A nanobody against a DUF4160 domain-containing protein

The starting design was a 113-residue nanobody that sat against a largely helical, acidic patch of a DUF4160 domain-containing protein from the Bacteroidota/Chlorobiota group. Every structure and binding effect described here was computed, not measured.

Target sequence: MPKLLIIGKFVFTIFSADIEEKRRHVHIISKKGRKYIVAKIWLEPNIEVEKTGNFSKEEINTILKLIEENSVIINEQLDLFYKGEKVKSIKLK

Starting nanobody: DVQLVESGGGLVQPGGSLRLSCAASESIFKRFGMAWYRQGPGEQRELVAVIYTSGSTLYADSVKGRFTISRDNAKNMVYLLMSNLRPEDTAVYYCNRNGRAPWGQGTQVTVSS

Predicted structure:
């Protein structure tokens, strides 16, 4: 499971099993108590929530803004994933 | 509907300087980090620099210390100041919000003696 981008408590990732899915998307993982919660957000044709994954509405709005601000880096990392290249995680503040 | 317009390219000698401009719509400018890309002859398009809405920046290793990306929030403009230009900087330069189509026409930079 390559980690694309890490911002605060949010881990933006893509599952290796999703290599066959050609519609660009990301999963967002975060810790909630002793469990991890996972959202799925489509990037094409527009940024669109597929699954909120037990994130609050406020957290989803934050995630959407982070995706908008970081679309360049997220898409660069996804390009590496779809080419079959190693994806090195990028940490931002 | 993409509303990004690149300008400011030209012919310069090695060691010279040039400033590229990108006019963006207010809606894109306020929401997205903005980037410059370039594509040289026969090459794949590559990321050059990113500026976030916060003003924070990232640069490709090949241009660090020579190029400066900046933004003018009053005019919704993004700039790329290129200094100490080299022949390998010759490319069409593109402004973009997400690294994906659609792409503008770009602006040609040619560094040659």
């Amino acid at each position: 499971m390559p980690k694309l981008l890490i911002i605060g408590k949010f881990v933006f990732t893509i599952f290796s099993a999703d290599i066959e899915e050609k519609r660009r998307h990301v999963h967002i993982i975060s810790k909630k108590g002793r469990k991890y919660i996972v959202a799925k957000i489509w990037l094409e044709p527009n940024i669109e929530v597929e699954k909120t994954g037990n994130f609050s509405k406020e957290e989803i709005n934050t995630i959407l803004k982070l995706i908008e601000e970081n679309s360049v880096i997220i898409n660069e990392q996804l390009d590496l994933f779809y080419k079959g290249e190693k994806v090195k995680s990028i940490k931002l503040k | 509907d993409v509303q990004l317009v690149e300008s400011g390219g030209g012919l310069v000698q090695p060691g010279g300087s040039l400033r590229l401009s990108c006019a963006a719509s207010e809606s894109i400018f306020k929401r997205f980090g903005m980037a410059w890309y370039r594509q040289g002859p026969g090459e794949q398009r590559e990321l050059v620099a990113v500026i976030y809405t916060s003003g924070s920046t990232l640069y490709a290793d090949s241009v660090k210390g020579r190029f400066t990306i900046s933004r003018d929030n009053a005019k919704n403009m993004v700039y790329l100041l290129m200094s100490n230009l080299r022949p390998e900087d010759t490319a069409v330069y593109y402004c973009n919000r997400n690294g994906r189509a659609p792409w503008g026409q770009g602006t040609q930079v040619t560094v040659s003696s």

Numbering runs sequentially along each chain, without an antibody scheme. In the binder's CDR1, R31 and F32 met target E68, G33 bonded to target E69, and A35 rested on target V72. CDR2 and the framework lay along the same stretch, while R100 in CDR3 reached target E44 and D79. Each step mutated the binder, beginning from the best design so far.

1. R31S replaced an arginine that formed a salt bridge with target E68. Predicted binding was weaker, and the mutation was dropped. The variant could not be placed reliably, but serine presumably lacked the reach and charge to hold that glutamate.

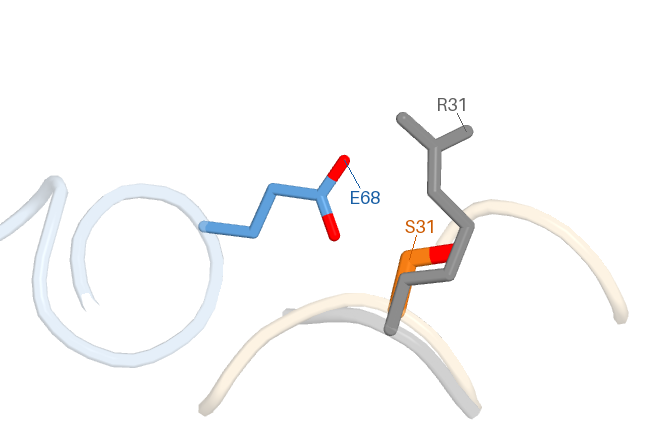
R31S laid onto the earlier pose beside target E68, with the old side chain gray, the new one orange and the target blue. The close-ups each come from a single predicted structure, whose polar contacts are dashed; the text follows the consensus of the predictions, so the two can differ.

2. R97E and N98Y changed CDR3, where R97 grazed target S71 and V72, and N98 leaned on target S71 while its backbone bonded to N75. Predicted affinity fell sharply, and both were discarded. No dependable pose emerged. An acid near an acidic surface or a bulky ring in a close fit could have been responsible.

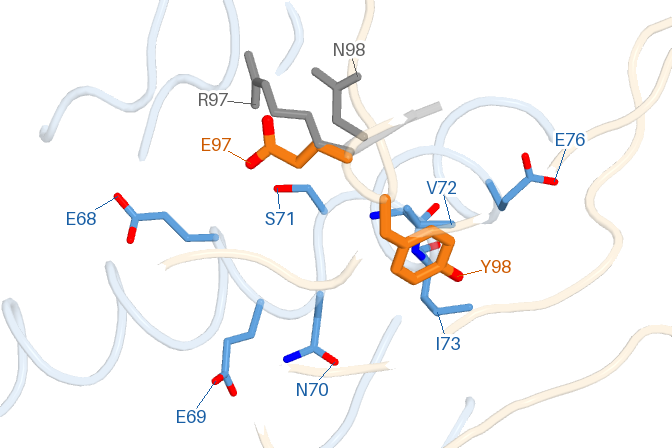
R97E and N98Y on the earlier pose, with target E68 through I73 and E76.

3. R100N removed a CDR3 arginine that formed salt bridges with target E44 and D79 and lay against N75 and the like-charged R24. The variant was predicted to bind far more weakly and was set aside. Its placement was uncertain, but the salt bridges had probably outweighed any repulsion.

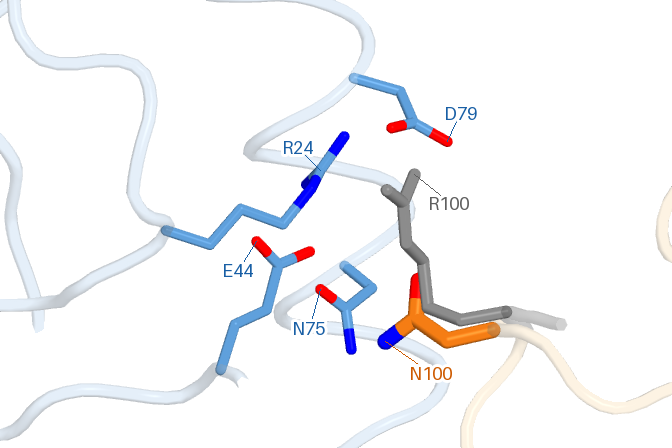
R100N on the earlier pose, among target R24, E44, N75 and D79.

4. S54R altered a CDR2 serine with no lasting target contact. Predicted affinity rose, and the mutation was kept. The arginine only brushed target E69, and binder N98 lost its packing against target S71, so the contacts did not readily explain the gain.

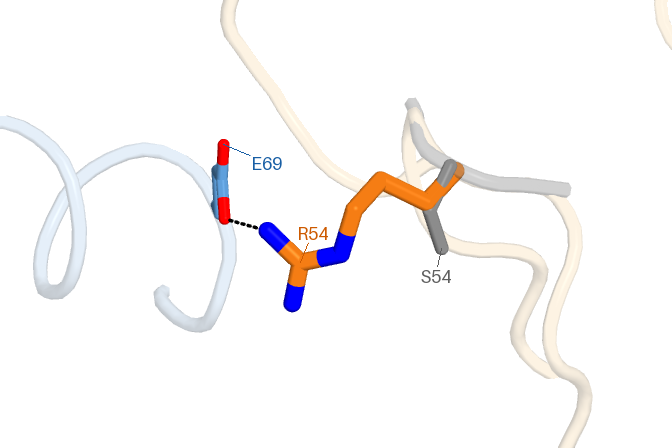
S54R beside target E69.

5. G33L and R54M came together at target E69, which the glycine had held backbone to backbone and the arginine had skimmed. The modelled interface deteriorated badly, and neither was retained. There was no trustworthy pose. Leucine may have obstructed the close backbone approach, though its effect could not be separated from methionine's.

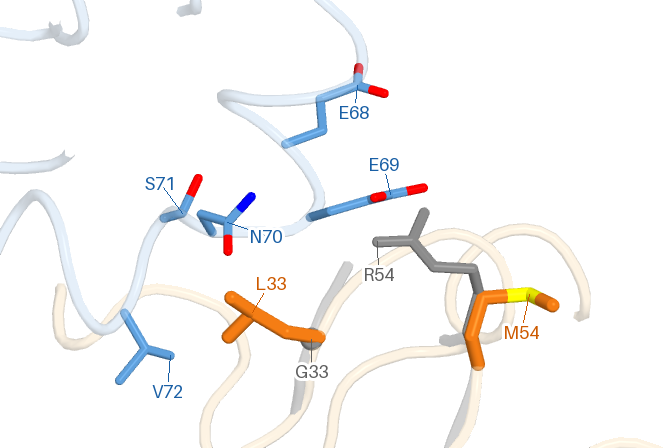
G33L and R54M on the earlier pose, along target E68 through V72.

6. Y52L exchanged a CDR2 tyrosine that rested against target E69 and N70. Predicted binding was stronger, making this the best design so far. Leucine kept only the E69 contact, while binder Y37 gained a hydrogen bond to target E76 and binder L58 settled against target I73. The smaller side chain perhaps let the surrounding surface seat better.

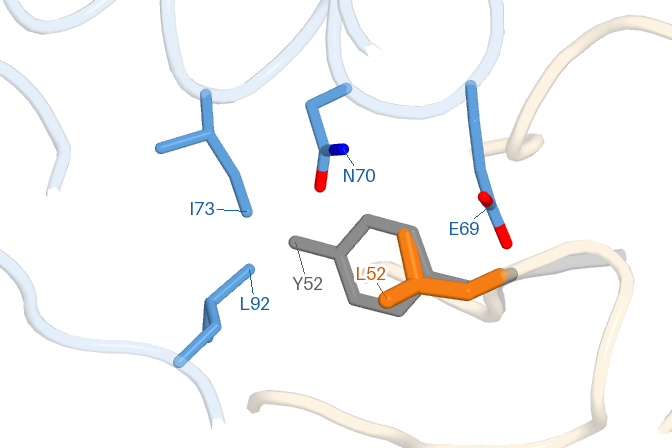
Y52L with target E69, N70, I73 and L92.

7. N98D and G99S changed neighbors in CDR3, where N98 had a backbone hydrogen bond to target N75 and G99 grazed target V72. The design was predicted to bind more tightly, and both were carried forward. D98 hydrogen-bonded to target S71 and nestled against S71 and N75, while S99 hydrogen-bonded to target D79. Binder V50 also met target V72. Together these gains apparently outweighed losing binder Y37's bond to target E76 and binder R100's bridge to target D79.

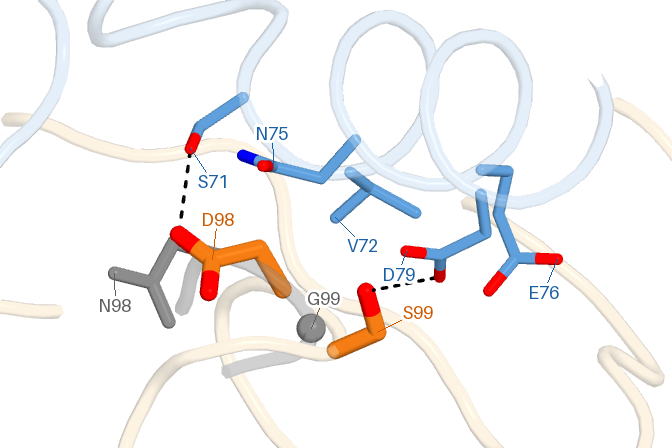
N98D and G99S facing target S71, V72, N75, E76 and D79.

8. M34W enlarged a CDR1 residue that scarcely reached target V72. Predicted affinity fell, so methionine stayed. Tryptophan found no stable contact, and binder F32 and A35 came away from target S71 and V72 respectively, although binder L52 picked up target I73 and L92. The large ring probably displaced CDR1.

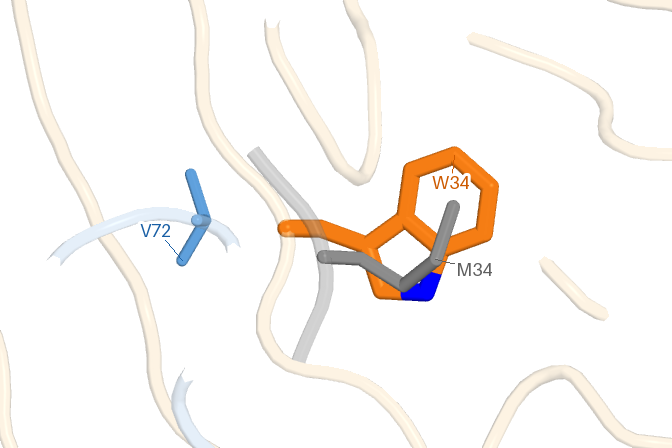
M34W near target V72.

9. S99K replaced the serine that hydrogen-bonded to target D79. The modelled interface deteriorated, and serine was retained. Lysine formed salt bridges with target E76 and D79, and binder R97 gained a backbone bond to target S71. However, S71 lost its hydrogen bond to binder D98 and its contact with binder F32, and binder R100 no longer rested on target R24. Accommodating the long side chain seemingly cost more than its charge returned.

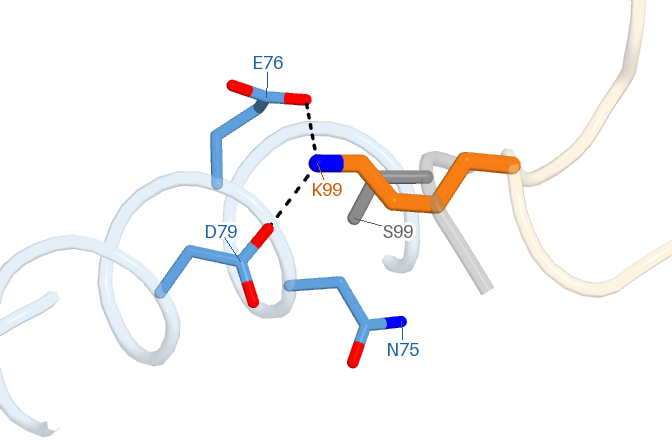
S99K with target N75, E76 and D79.

10. R54S restored the original serine where arginine lightly touched target E69. Predicted binding was about the same, and the best design so far kept arginine. Serine made a backbone hydrogen bond with that glutamate, suggesting that positive charge was dispensable here in this version of the binder.

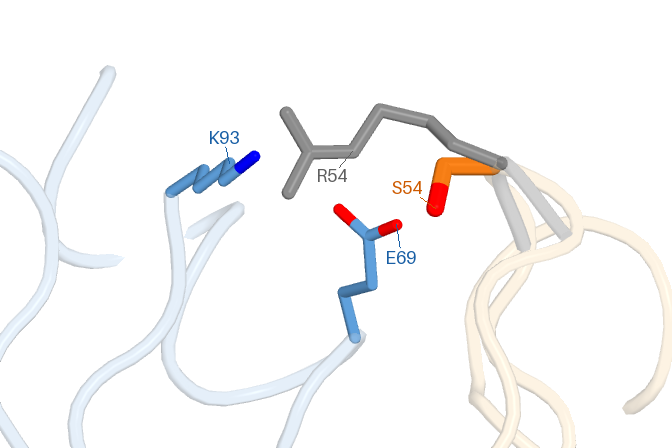
R54S with target E69 and K93.

11. F32I swapped out a CDR1 ring that lay across target E68 and S71. Predicted binding was much weaker, and the mutation was rejected. Isoleucine reached only E68. Packing was also lost between binder A35 and target V72 and between binder D98 and target S71, though binder L52 gained target L92. The flat ring likely supported its neighbors in a way a branched chain could not.

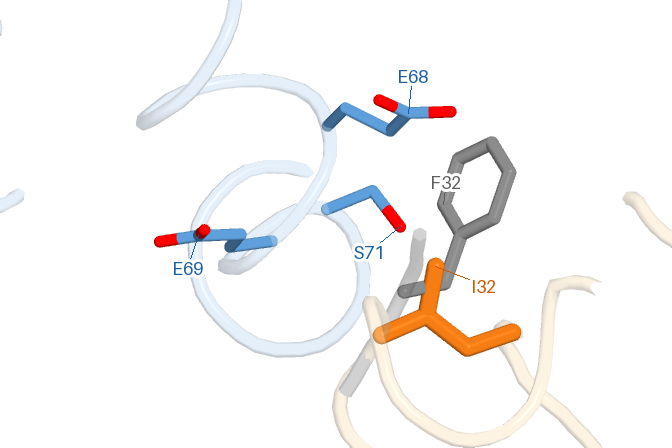
F32I against target E68, E69 and S71.

12. L58K put a charge in place of a CDR2 leucine resting on target I73. Predicted affinity was essentially unchanged, and leucine stayed. Lysine made no persistent contact, while binder F32 gained one with target I47. The leucine's contribution was probably modest or easily offset.

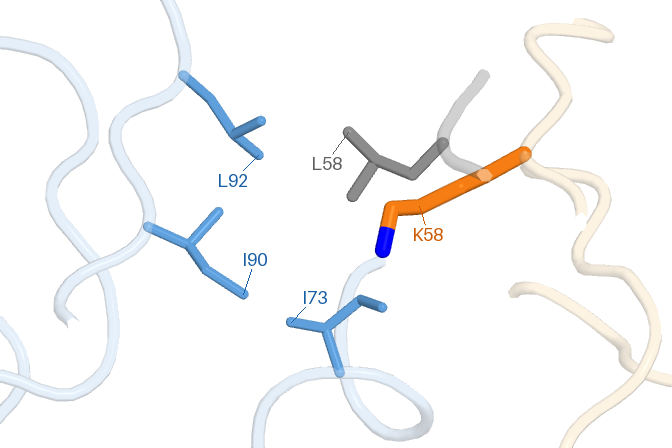
L58K near target I73, I90 and L92.

13. G33H added a side chain to the glycine whose backbone bonded to that of target E69. Predicted affinity fell steeply, so glycine remained. The variant had no convincing placement, most likely because a ring could not fit where the two backbones met.

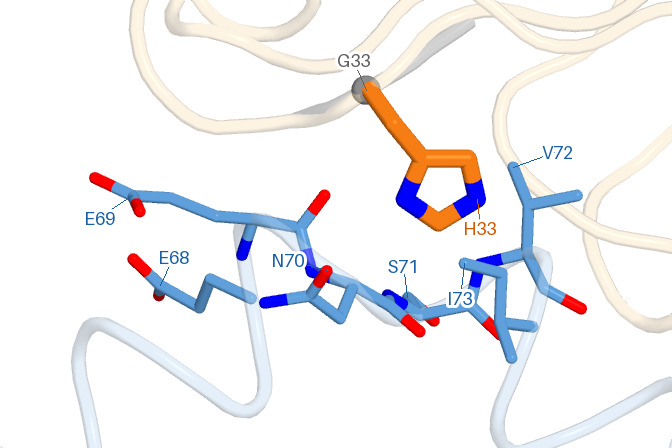
G33H on the earlier pose, along target E68 through I73.

14. D98P replaced the aspartate that hydrogen-bonded to target S71 and sat against N75. The modelled interface deteriorated severely, and the mutation was abandoned. The pose was unresolved, but proline lacks both a polar side chain and a backbone amide hydrogen, and its rigidity may have distorted CDR3.

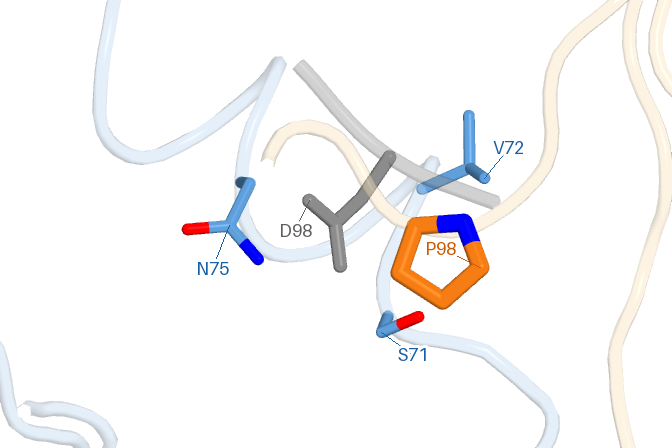
D98P on the earlier pose, with target S71, V72 and N75.

15. R31S and G33R changed the residues that made the salt bridge to target E68 and the backbone bond to target E69. This variant was predicted to bind much more weakly and went no further. It could not be positioned with confidence. Moving the arginine along CDR1 plausibly combined a lost charge pair with crowding at position 33.

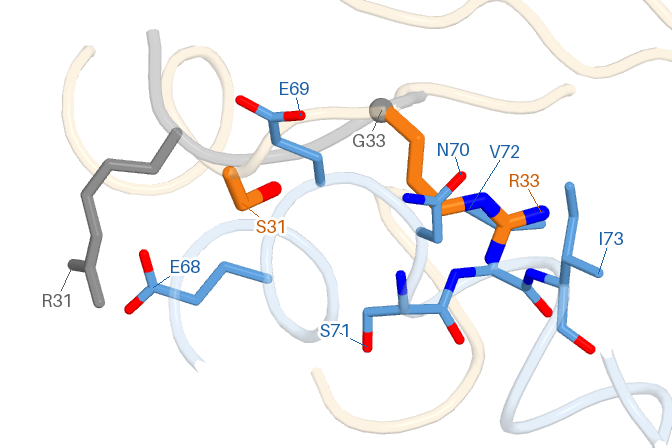
R31S and G33R on the earlier pose, along target E68 through I73.

16. M34L exchanged the methionine in glancing contact with target V72. Predicted binding was stronger, and the mutation was kept. Leucine touched V72 just as lightly, so the contacts offered no explanation. It may have supported CDR1 from within, without tryptophan's bulk.

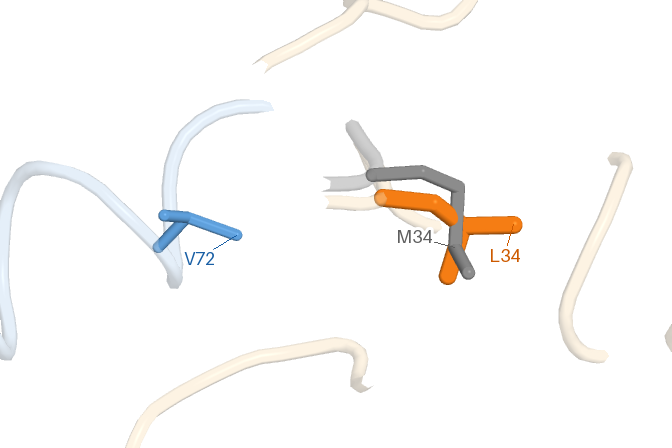
M34L near target V72.

The best design overall carried M34L, Y52L, S54R, N98D and G99S. Its interface was modelled with confidence, and its predicted binding was far stronger than that of the starting design.

Final nanobody: DVQLVESGGGLVQPGGSLRLSCAASESIFKRFGLAWYRQGPGEQRELVAVILTRGSTLYADSVKGRFTISRDNAKNMVYLLMSNLRPEDTAVYYCNRDSRAPWGQGTQVTVSS

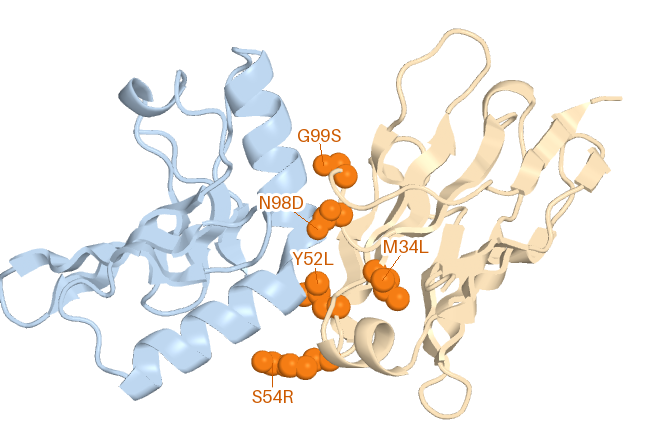
The final complex, with the target pale blue, the binder pale orange and the side chains that differ from the start as orange spheres.

The predictions favored a binder that fitted closely along the target's helical stretch from E68 to D79. In CDR1, that meant arginine at 31 for target E68, an aromatic ring at 32, glycine at 33 for the backbone bond to target E69, and a moderately sized hydrophobic residue, leucine, at 34. Binder A35, L47 and V50 covered target V72, though they were never varied. In CDR2, leucine was preferred to tyrosine at 52, while 54 and 58 were more tolerant.

In CDR3, the predictions favored small polar residues at 98 and 99, introduced as a pair, to bond with target S71 and D79, and arginine at 100 to reach target E44. They argued against bulky residues at 33, tryptophan at 34, proline at 98, lysine at 99, and shortening the arginines at 31 and 100. Even on this acidic surface, extra salt bridges did not raise predicted affinity when neighboring contacts were lost along the way.